A minibinder for a helix-turn-helix regulator

The starting design is an 89-residue minibinder that rests its first and third helices against a helix-turn-helix transcriptional regulator from Alphaproteobacteria.

Target: MSELERSQQPESGPARNEGDVTLSPRQTECLFWVQEGKSSRDIGVILGVSHRIVERHVFRACQKLGVKTRLQAVIRARTLGIISDPPRSDRRPRYT

Starting binder: SNALMNDLADFTDEAISEIIRRQGPGASEKSVEREVKAALRVATRERGKKIGLNLSEKDIDEIIKELMKEFGEVFAIYFEDFEQRLAAQ

Co-folded model of the target and the binder:
């Protein structure tokens, strides 16, 4: 009679946000560069892989985080502490 | 809830990359897929045991089938990347 446990039935999936998502190192690296405003092609150059591999990693990160867009993935990953916030708002000197 | 499947998908990505590299320029998608499935069967059994699951061979077959369906076009992506890296050498 584990049916009393049925009261915990999450509907069509995790009804709650889980804080135990683990991204692979490559997935984490890709989201860090997405946060820095890099395109998949830019990230591919940075990491030494094709942009299609980068897109794969971002897609997997989105799946694991339960989100649909790369921006949502960055925000969720920050919230979960998987990636750190970017350095202050001044990534590029505007006048130098 | 899908921690095992996420772990196995990460394993699959790494396995594809490593097996292509090990088989070298003569690798085919079919040969790589066969070896990936073999590695995945072992990993599924072992990692399932680690979290308290005693998966039957039928359960393992179904898990591998789902992962291979998900990875349908992914093999080509890793092959393309490998060829690019060889051309840069």
């Amino acid at each position: 009679m584990s049916e009393l446990e049925r009261s915990q039935q999450p509907e069509s999936g995790p009804a709650r946000n889980e804080g135990d998502v683990t991204l692979s190192p490559r997935q984490t690296e890709c989201l860090f560069w997405v946060q820095e405003g890099k395109s998949s092609r830019d990230i591919g150059v940075i990491l030494g892989v094709s942009h299609r591999i980068v897109e794969r990693h971002v897609f997997r990160a989105c799946q694991k985080l339960g989100v649909k867009t790369r921006l949502q993935a960055v925000i969720r990953a920050r919230t979960l502490g998987i990636i750190s916030d970017p350095p202050r708002s001044d990534r590029r000197p505007r006048y130098t | 809830s899908n921690a095992l499947m996420n772990d196995l998908a990460d394993f699959t990505d790494e396995a594809i990359s490593e097996i292509i590299r090990r088989q070298g320029p003569g690798a085919s998608e079919k040969s790589v897929e066969r070896e990936v499935k073999a590695a995945l069967r072992v990993a599924t059994r072992e990692r399932g045991k680690k979290i308290g699951l005693n998966l039957s061979e039928k359960d393992i077959d179904e898990i591998i089938k789902e992962l291979m369906k998900e990875f349908g076009e992914v093999f080509a992506i890793y092959f393309e990347d490998f060829e690019q890296r060889l051309a840069a050498q």

From binder helix 1, N6 touches target R60 and K64, D10 forms salt bridges with both and hydrogen-bonds to target Q27, and D13 pairs with target R56. From helix 3, F71, V74, I77 and Y78 lie across target R52, I53 and R56, E80 pairs with target R52, and D81 and R85 hydrogen-bond to the backbone of the target loop at S50 and G48.

Nothing here is measured: every structure and outcome is a computer prediction. Each step makes substitutions in the baseline, the best binder so far.

1. Problem: Assess whether A9V/R85K damages binding. Solution: It doesn't; predicted binding improves, and both substitutions enter the baseline. The larger V9 packs against target R60, which alanine only grazed, while K85 gives up arginine's hydrogen bond to target G48. The pose shifts, and binder N6 gains a hydrogen bond to target R60. Better packing may outweigh the lost bond, but neither substitution is tested alone.

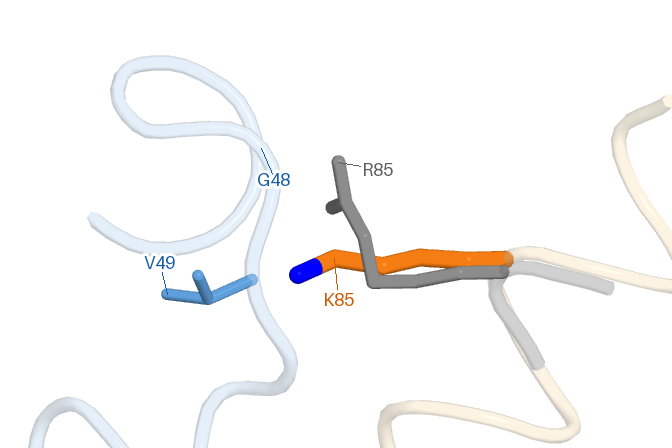
R85K beside target G48 and V49, with the old side chain gray, the new one orange and target residues blue. These views use one predicted model apiece and draw its polar contacts as dashes; the text follows the consensus of the predictions, so the two can differ.

2. Problem: What happens to binding if we go with I60V? Solution: Very little, by prediction, and the baseline stays. Neither side chain makes lasting contact with the target from this helix 3 position, so trimming a methyl group plausibly goes unnoticed.

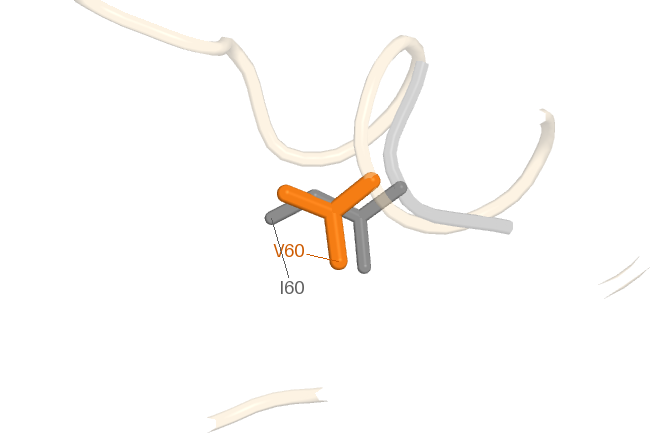
I60V, with no target residue near enough to draw.

3. Problem: Does E70K leave affinity intact? Solution: No, predicted affinity drops sharply, and we keep E70. The variant has no reliable pose. E70, in helix 3, has no steady target contact in the baseline, so no broken bond explains this. Perhaps lysine is unwelcome near such a positively charged face.

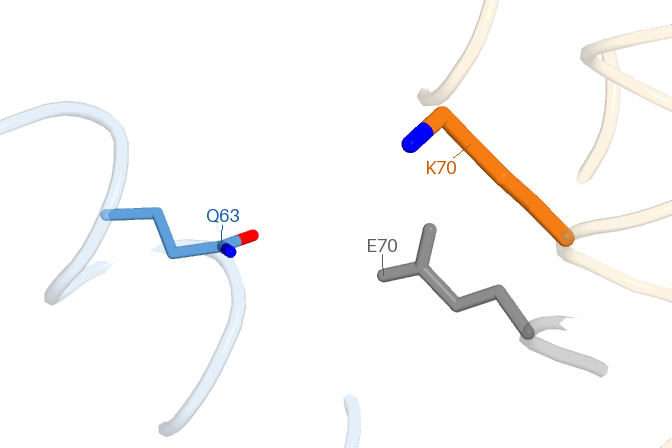
E70K with target Q63.

4. Problem: Should the D10S variant bind worse than the baseline? Solution: Yes, far worse in the model, so D10 stays. Its carboxylate holds target Q27, R60 and K64 together. Serine is shorter and uncharged, and losing that network probably explains why the variant cannot be placed with confidence.

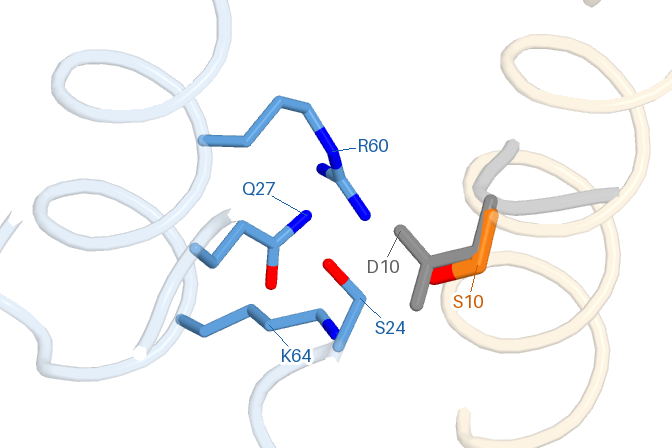
D10S laid onto the baseline pose, with target S24, Q27, R60 and K64.

5. Problem: Is it true that I77L would leave binding unaffected? Solution: Yes, predicted binding is essentially the same, and I77 remains. Isoleucine packs against target R52 and I53, leucine against R52 and R56, and binder N6 loses its backbone hydrogen bond to target R60. Either hydrophobic shape seems to serve.

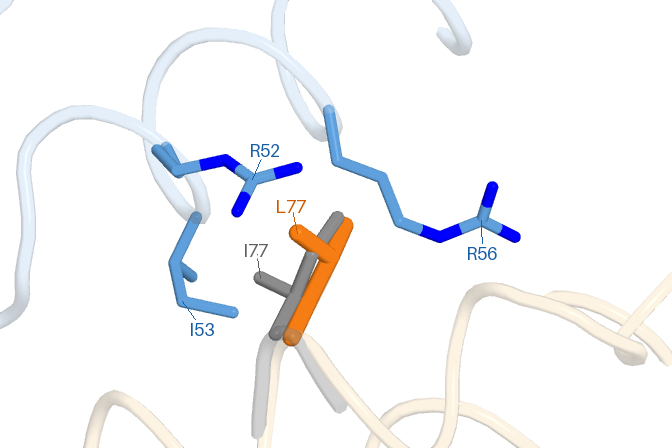
I77L among target R52, I53 and R56.

6. Problem: Assess whether E70S/Q84E damages binding. Solution: It does; predicted binding suffers badly, and the pair is dropped. No dependable pose emerges. Binder Q84 only brushed target S50, and E70 had no steady partner, so the contacts explain little. Removing the E70 charge again is suspect, but Q84E may contribute.

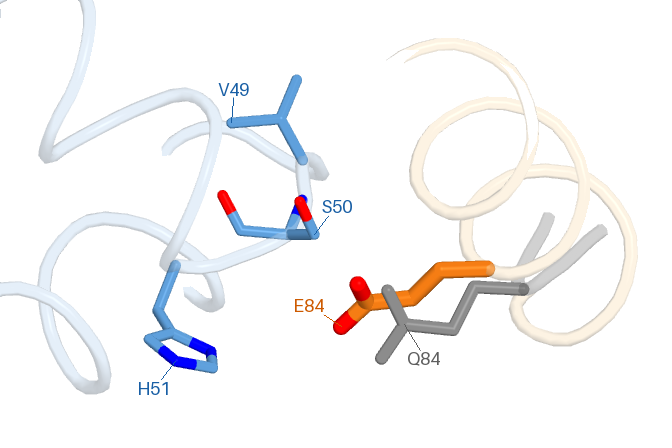
Q84E laid onto the baseline pose, with target V49, S50 and H51.

7. Problem: What happens to binding with F71L? Solution: It is predicted to stay roughly level, so the baseline stands. The phenylalanine ring lies against target R56, whereas leucine scarcely reaches it and the pose shifts. That ring contact appears dispensable.

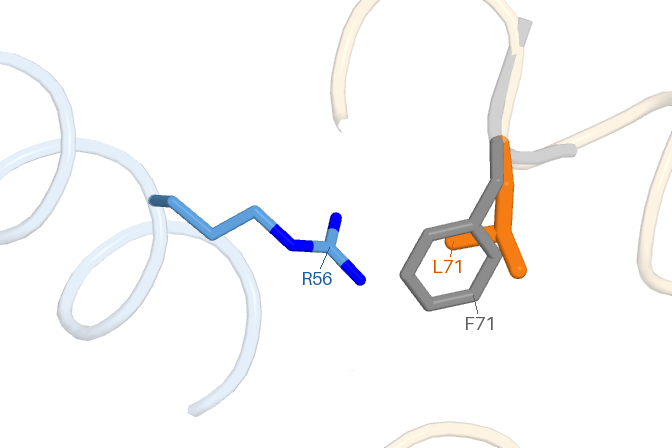
F71L beside target R56, with the old binder laid onto the new pose.

8. Problem: Does Y78N leave affinity intact? Solution: No, computed affinity falls steeply, and we keep Y78. Tyrosine covers target I53, which the small, polar asparagine hardly touches. The pose shifts, and binder F71 leaves target R56. The hydrophobic I53 likely needs a broad partner.

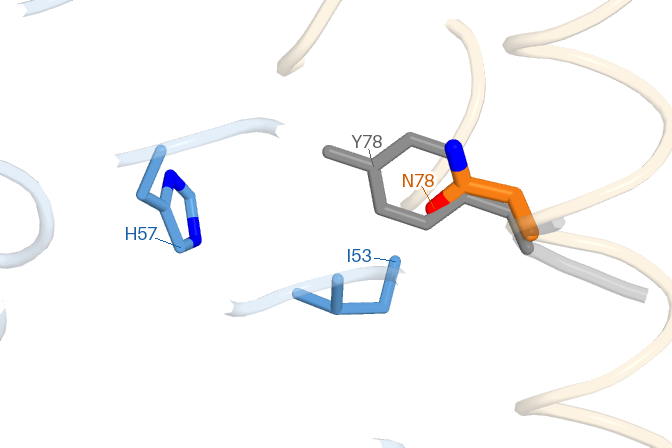
Y78N with target I53 and H57.

9. Problem: Should the D10Y/Q84Y variant bind worse than the baseline? Solution: Yes, it is predicted to be much worse and is set aside. The model finds no convincing pose. Tyrosine cannot reproduce the D10 salt bridges to target R60 and K64, which fits step 4, although the added bulk at binder position 84 may also matter.

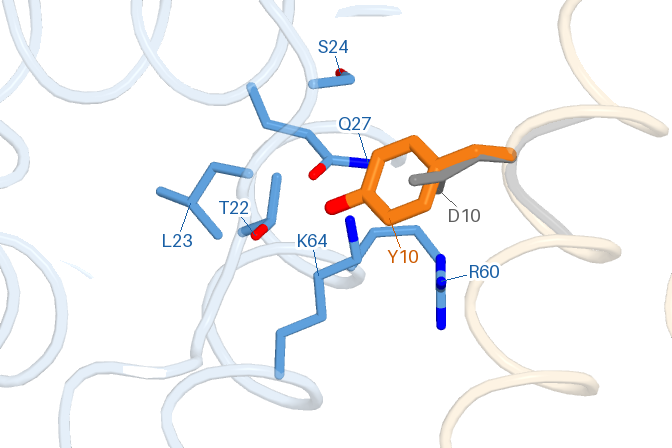
D10Y laid onto the baseline pose, with target residues including Q27, R60 and K64.

10. Problem: Is it true that Y78H/D81E would leave binding unaffected? Solution: No, predicted binding drops heavily, and neither is kept. The pose becomes uncertain. Both original residues pack against target I53, and D81 also touches target V49 and hydrogen-bonds to the S50 backbone. A smaller, more polar ring and a longer acid could each spoil this fit.

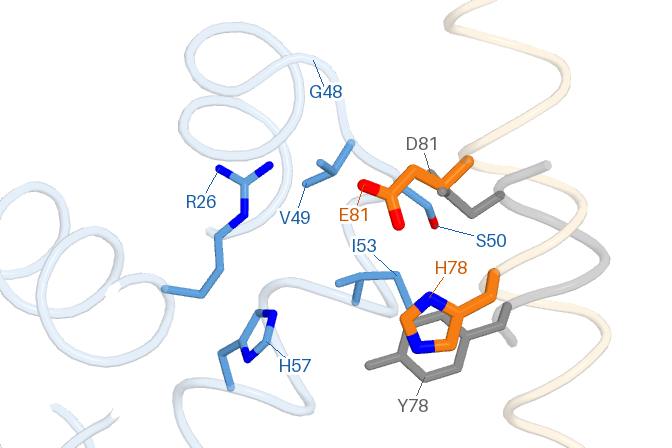
Y78H/D81E with target residues including V49, S50 and I53.

11. Problem: Assess whether D81S/Q84F damages binding. Solution: It does; modelled binding is far weaker, and the baseline holds. S81 keeps the hydrogen bond to target S50 but loses aspartate's packing against V49 and I53, while F84 only skims target V49. The pose shifts, and binder N6 loses its backbone bond to target R60. Keeping the S50 bond is apparently not enough, though the blame cannot be divided.

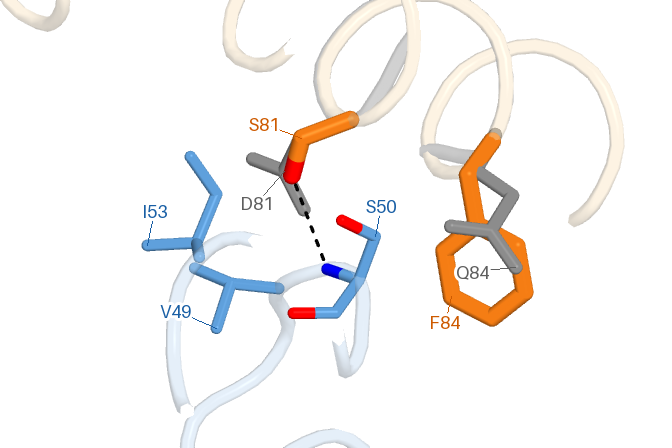
D81S/Q84F with target V49, S50 and I53, the old binder laid onto the new pose.

12. Problem: What happens to binding with E62K/A76G? Solution: Predicted binding improves, and both join the baseline. The pose shifts, yet neither helix 3 position steadily touches the target before or after. The contacts do not explain the gain or show which substitution supplies it.

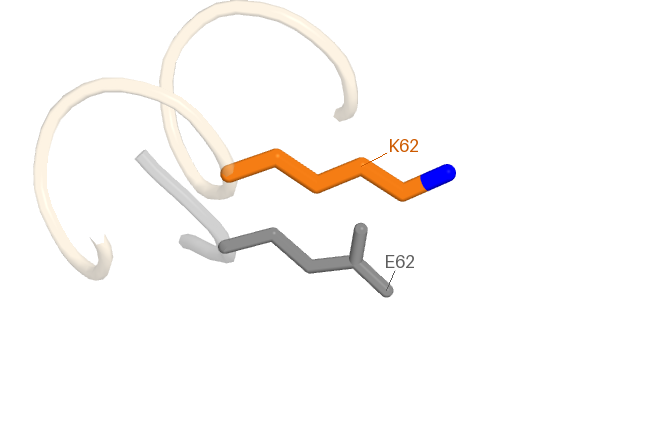
E62K, with no target residue near enough to draw.

13. Problem: Does D10N/F11Q leave affinity intact? Solution: No, predicted affinity drops greatly, and the pair is discarded. The binder docks differently: N10 abandons target Q27, R60 and K64 for the G48–S50 loop. Asparagine resembles aspartate without the charge, suggesting that the charge anchors helix 1. Binder position 11 has no steady target contact either way, but losing its ring could disturb the fold.

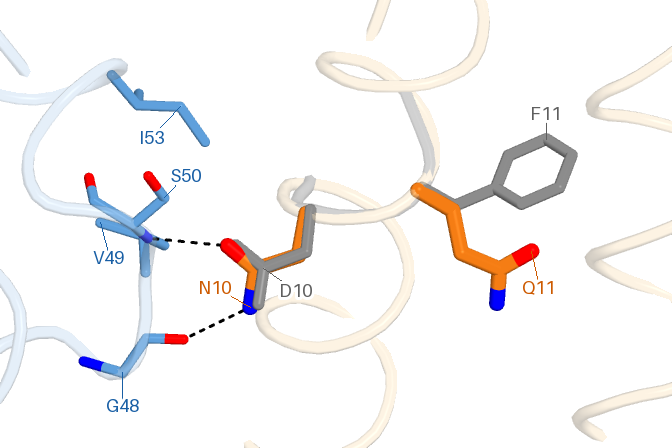
D10N/F11Q with target G48, V49, S50 and I53, the old binder laid onto the new pose.

14. Problem: Should the N6K/Y78D variant bind worse than the baseline? Solution: Yes, much worse by prediction, so neither is retained. No trustworthy pose is found. Lysine puts a positive charge where N6 met target R60 and K64, and aspartate removes the ring covering target I53. Either could be costly.

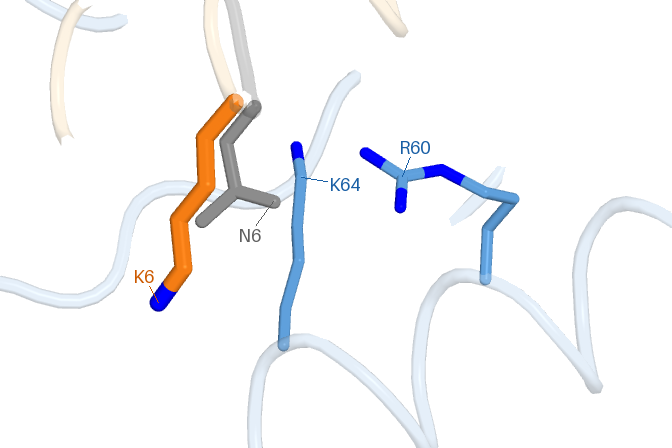
N6K laid onto the baseline pose, with target R60 and K64.

15. Problem: Is it true that T12Q would leave binding unaffected? Solution: No, predicted binding rises, and Q12 is carried forward. This helix 1 position makes no steady target contact with either residue. The pose shifts, however: binder F71 and V74 release target R56, and binder E70 forms a salt bridge with it. The benefit seems indirect, perhaps arising from this exchange.

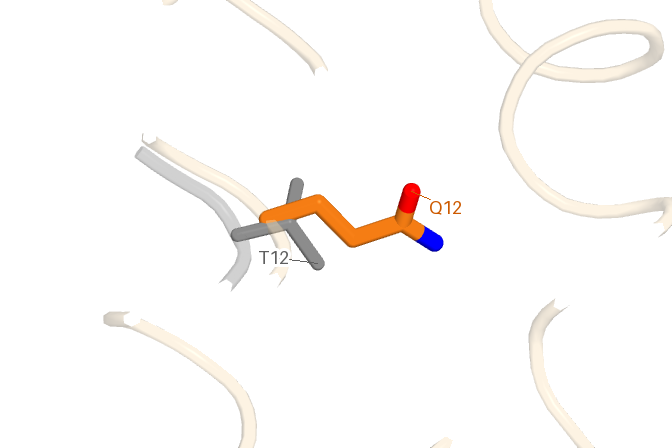
T12Q, with no target residue near enough to draw.

16. Problem: Assess whether D13E/E80R damages binding. Solution: It does; predicted binding suffers greatly, and the baseline is unchanged. E13 preserves the salt bridge to target R56 and adds packing. R80, however, replaces the salt bridge to target R52 with a like charge close by. Repulsion is the likelier cause, though the two are not separated.

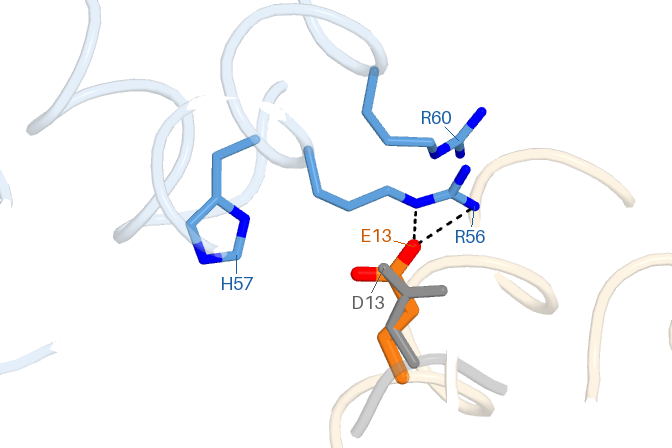
D13E with target R56, H57 and R60.

The best design comes from step 15 and carries A9V/T12Q/E62K/A76G/R85K. It is predicted to bind far better than the start, with a confidently modelled interface in which K85 hydrogen-bonds to the target G48 backbone.

Final binder: SNALMNDLVDFQDEAISEIIRRQGPGASEKSVEREVKAALRVATRERGKKIGLNLSEKDIDKIIKELMKEFGEVFGIYFEDFEQKLAAQ

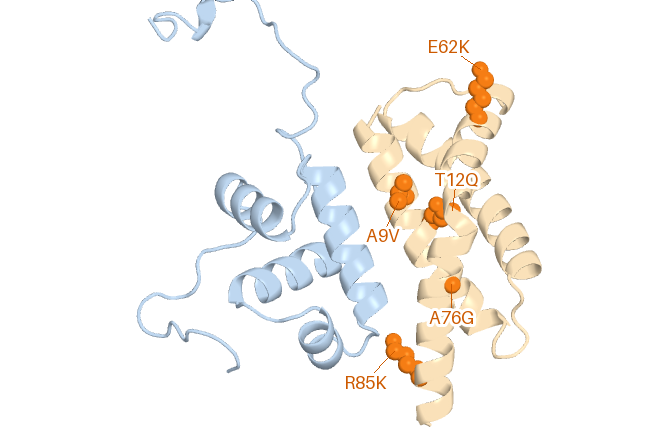
The final complex, target pale blue and binder pale orange, with side chains that differ from the start as orange spheres.

What does this target want? The predictions favor acids facing its positive charges: binder D10 at target R60 and K64, D13 and E70 at R56, and E80 at R52. They favor a broad aromatic at binder position 78 over target I53, a hydrophobic residue at 77, and a short acid at 81 against the target loop. N6 and V9 complete the contact with target R60, while the ring at binder position 71 seems optional.

They disfavor neutralizing D10, shrinking Y78 to a polar residue, and placing positive charge at binder position 70 or, probably, 80. Every replacement of Q84 also fares badly, though always alongside another substitution. Positions without direct contact still deserve attention, since T12Q improves predicted binding without steadily touching the target.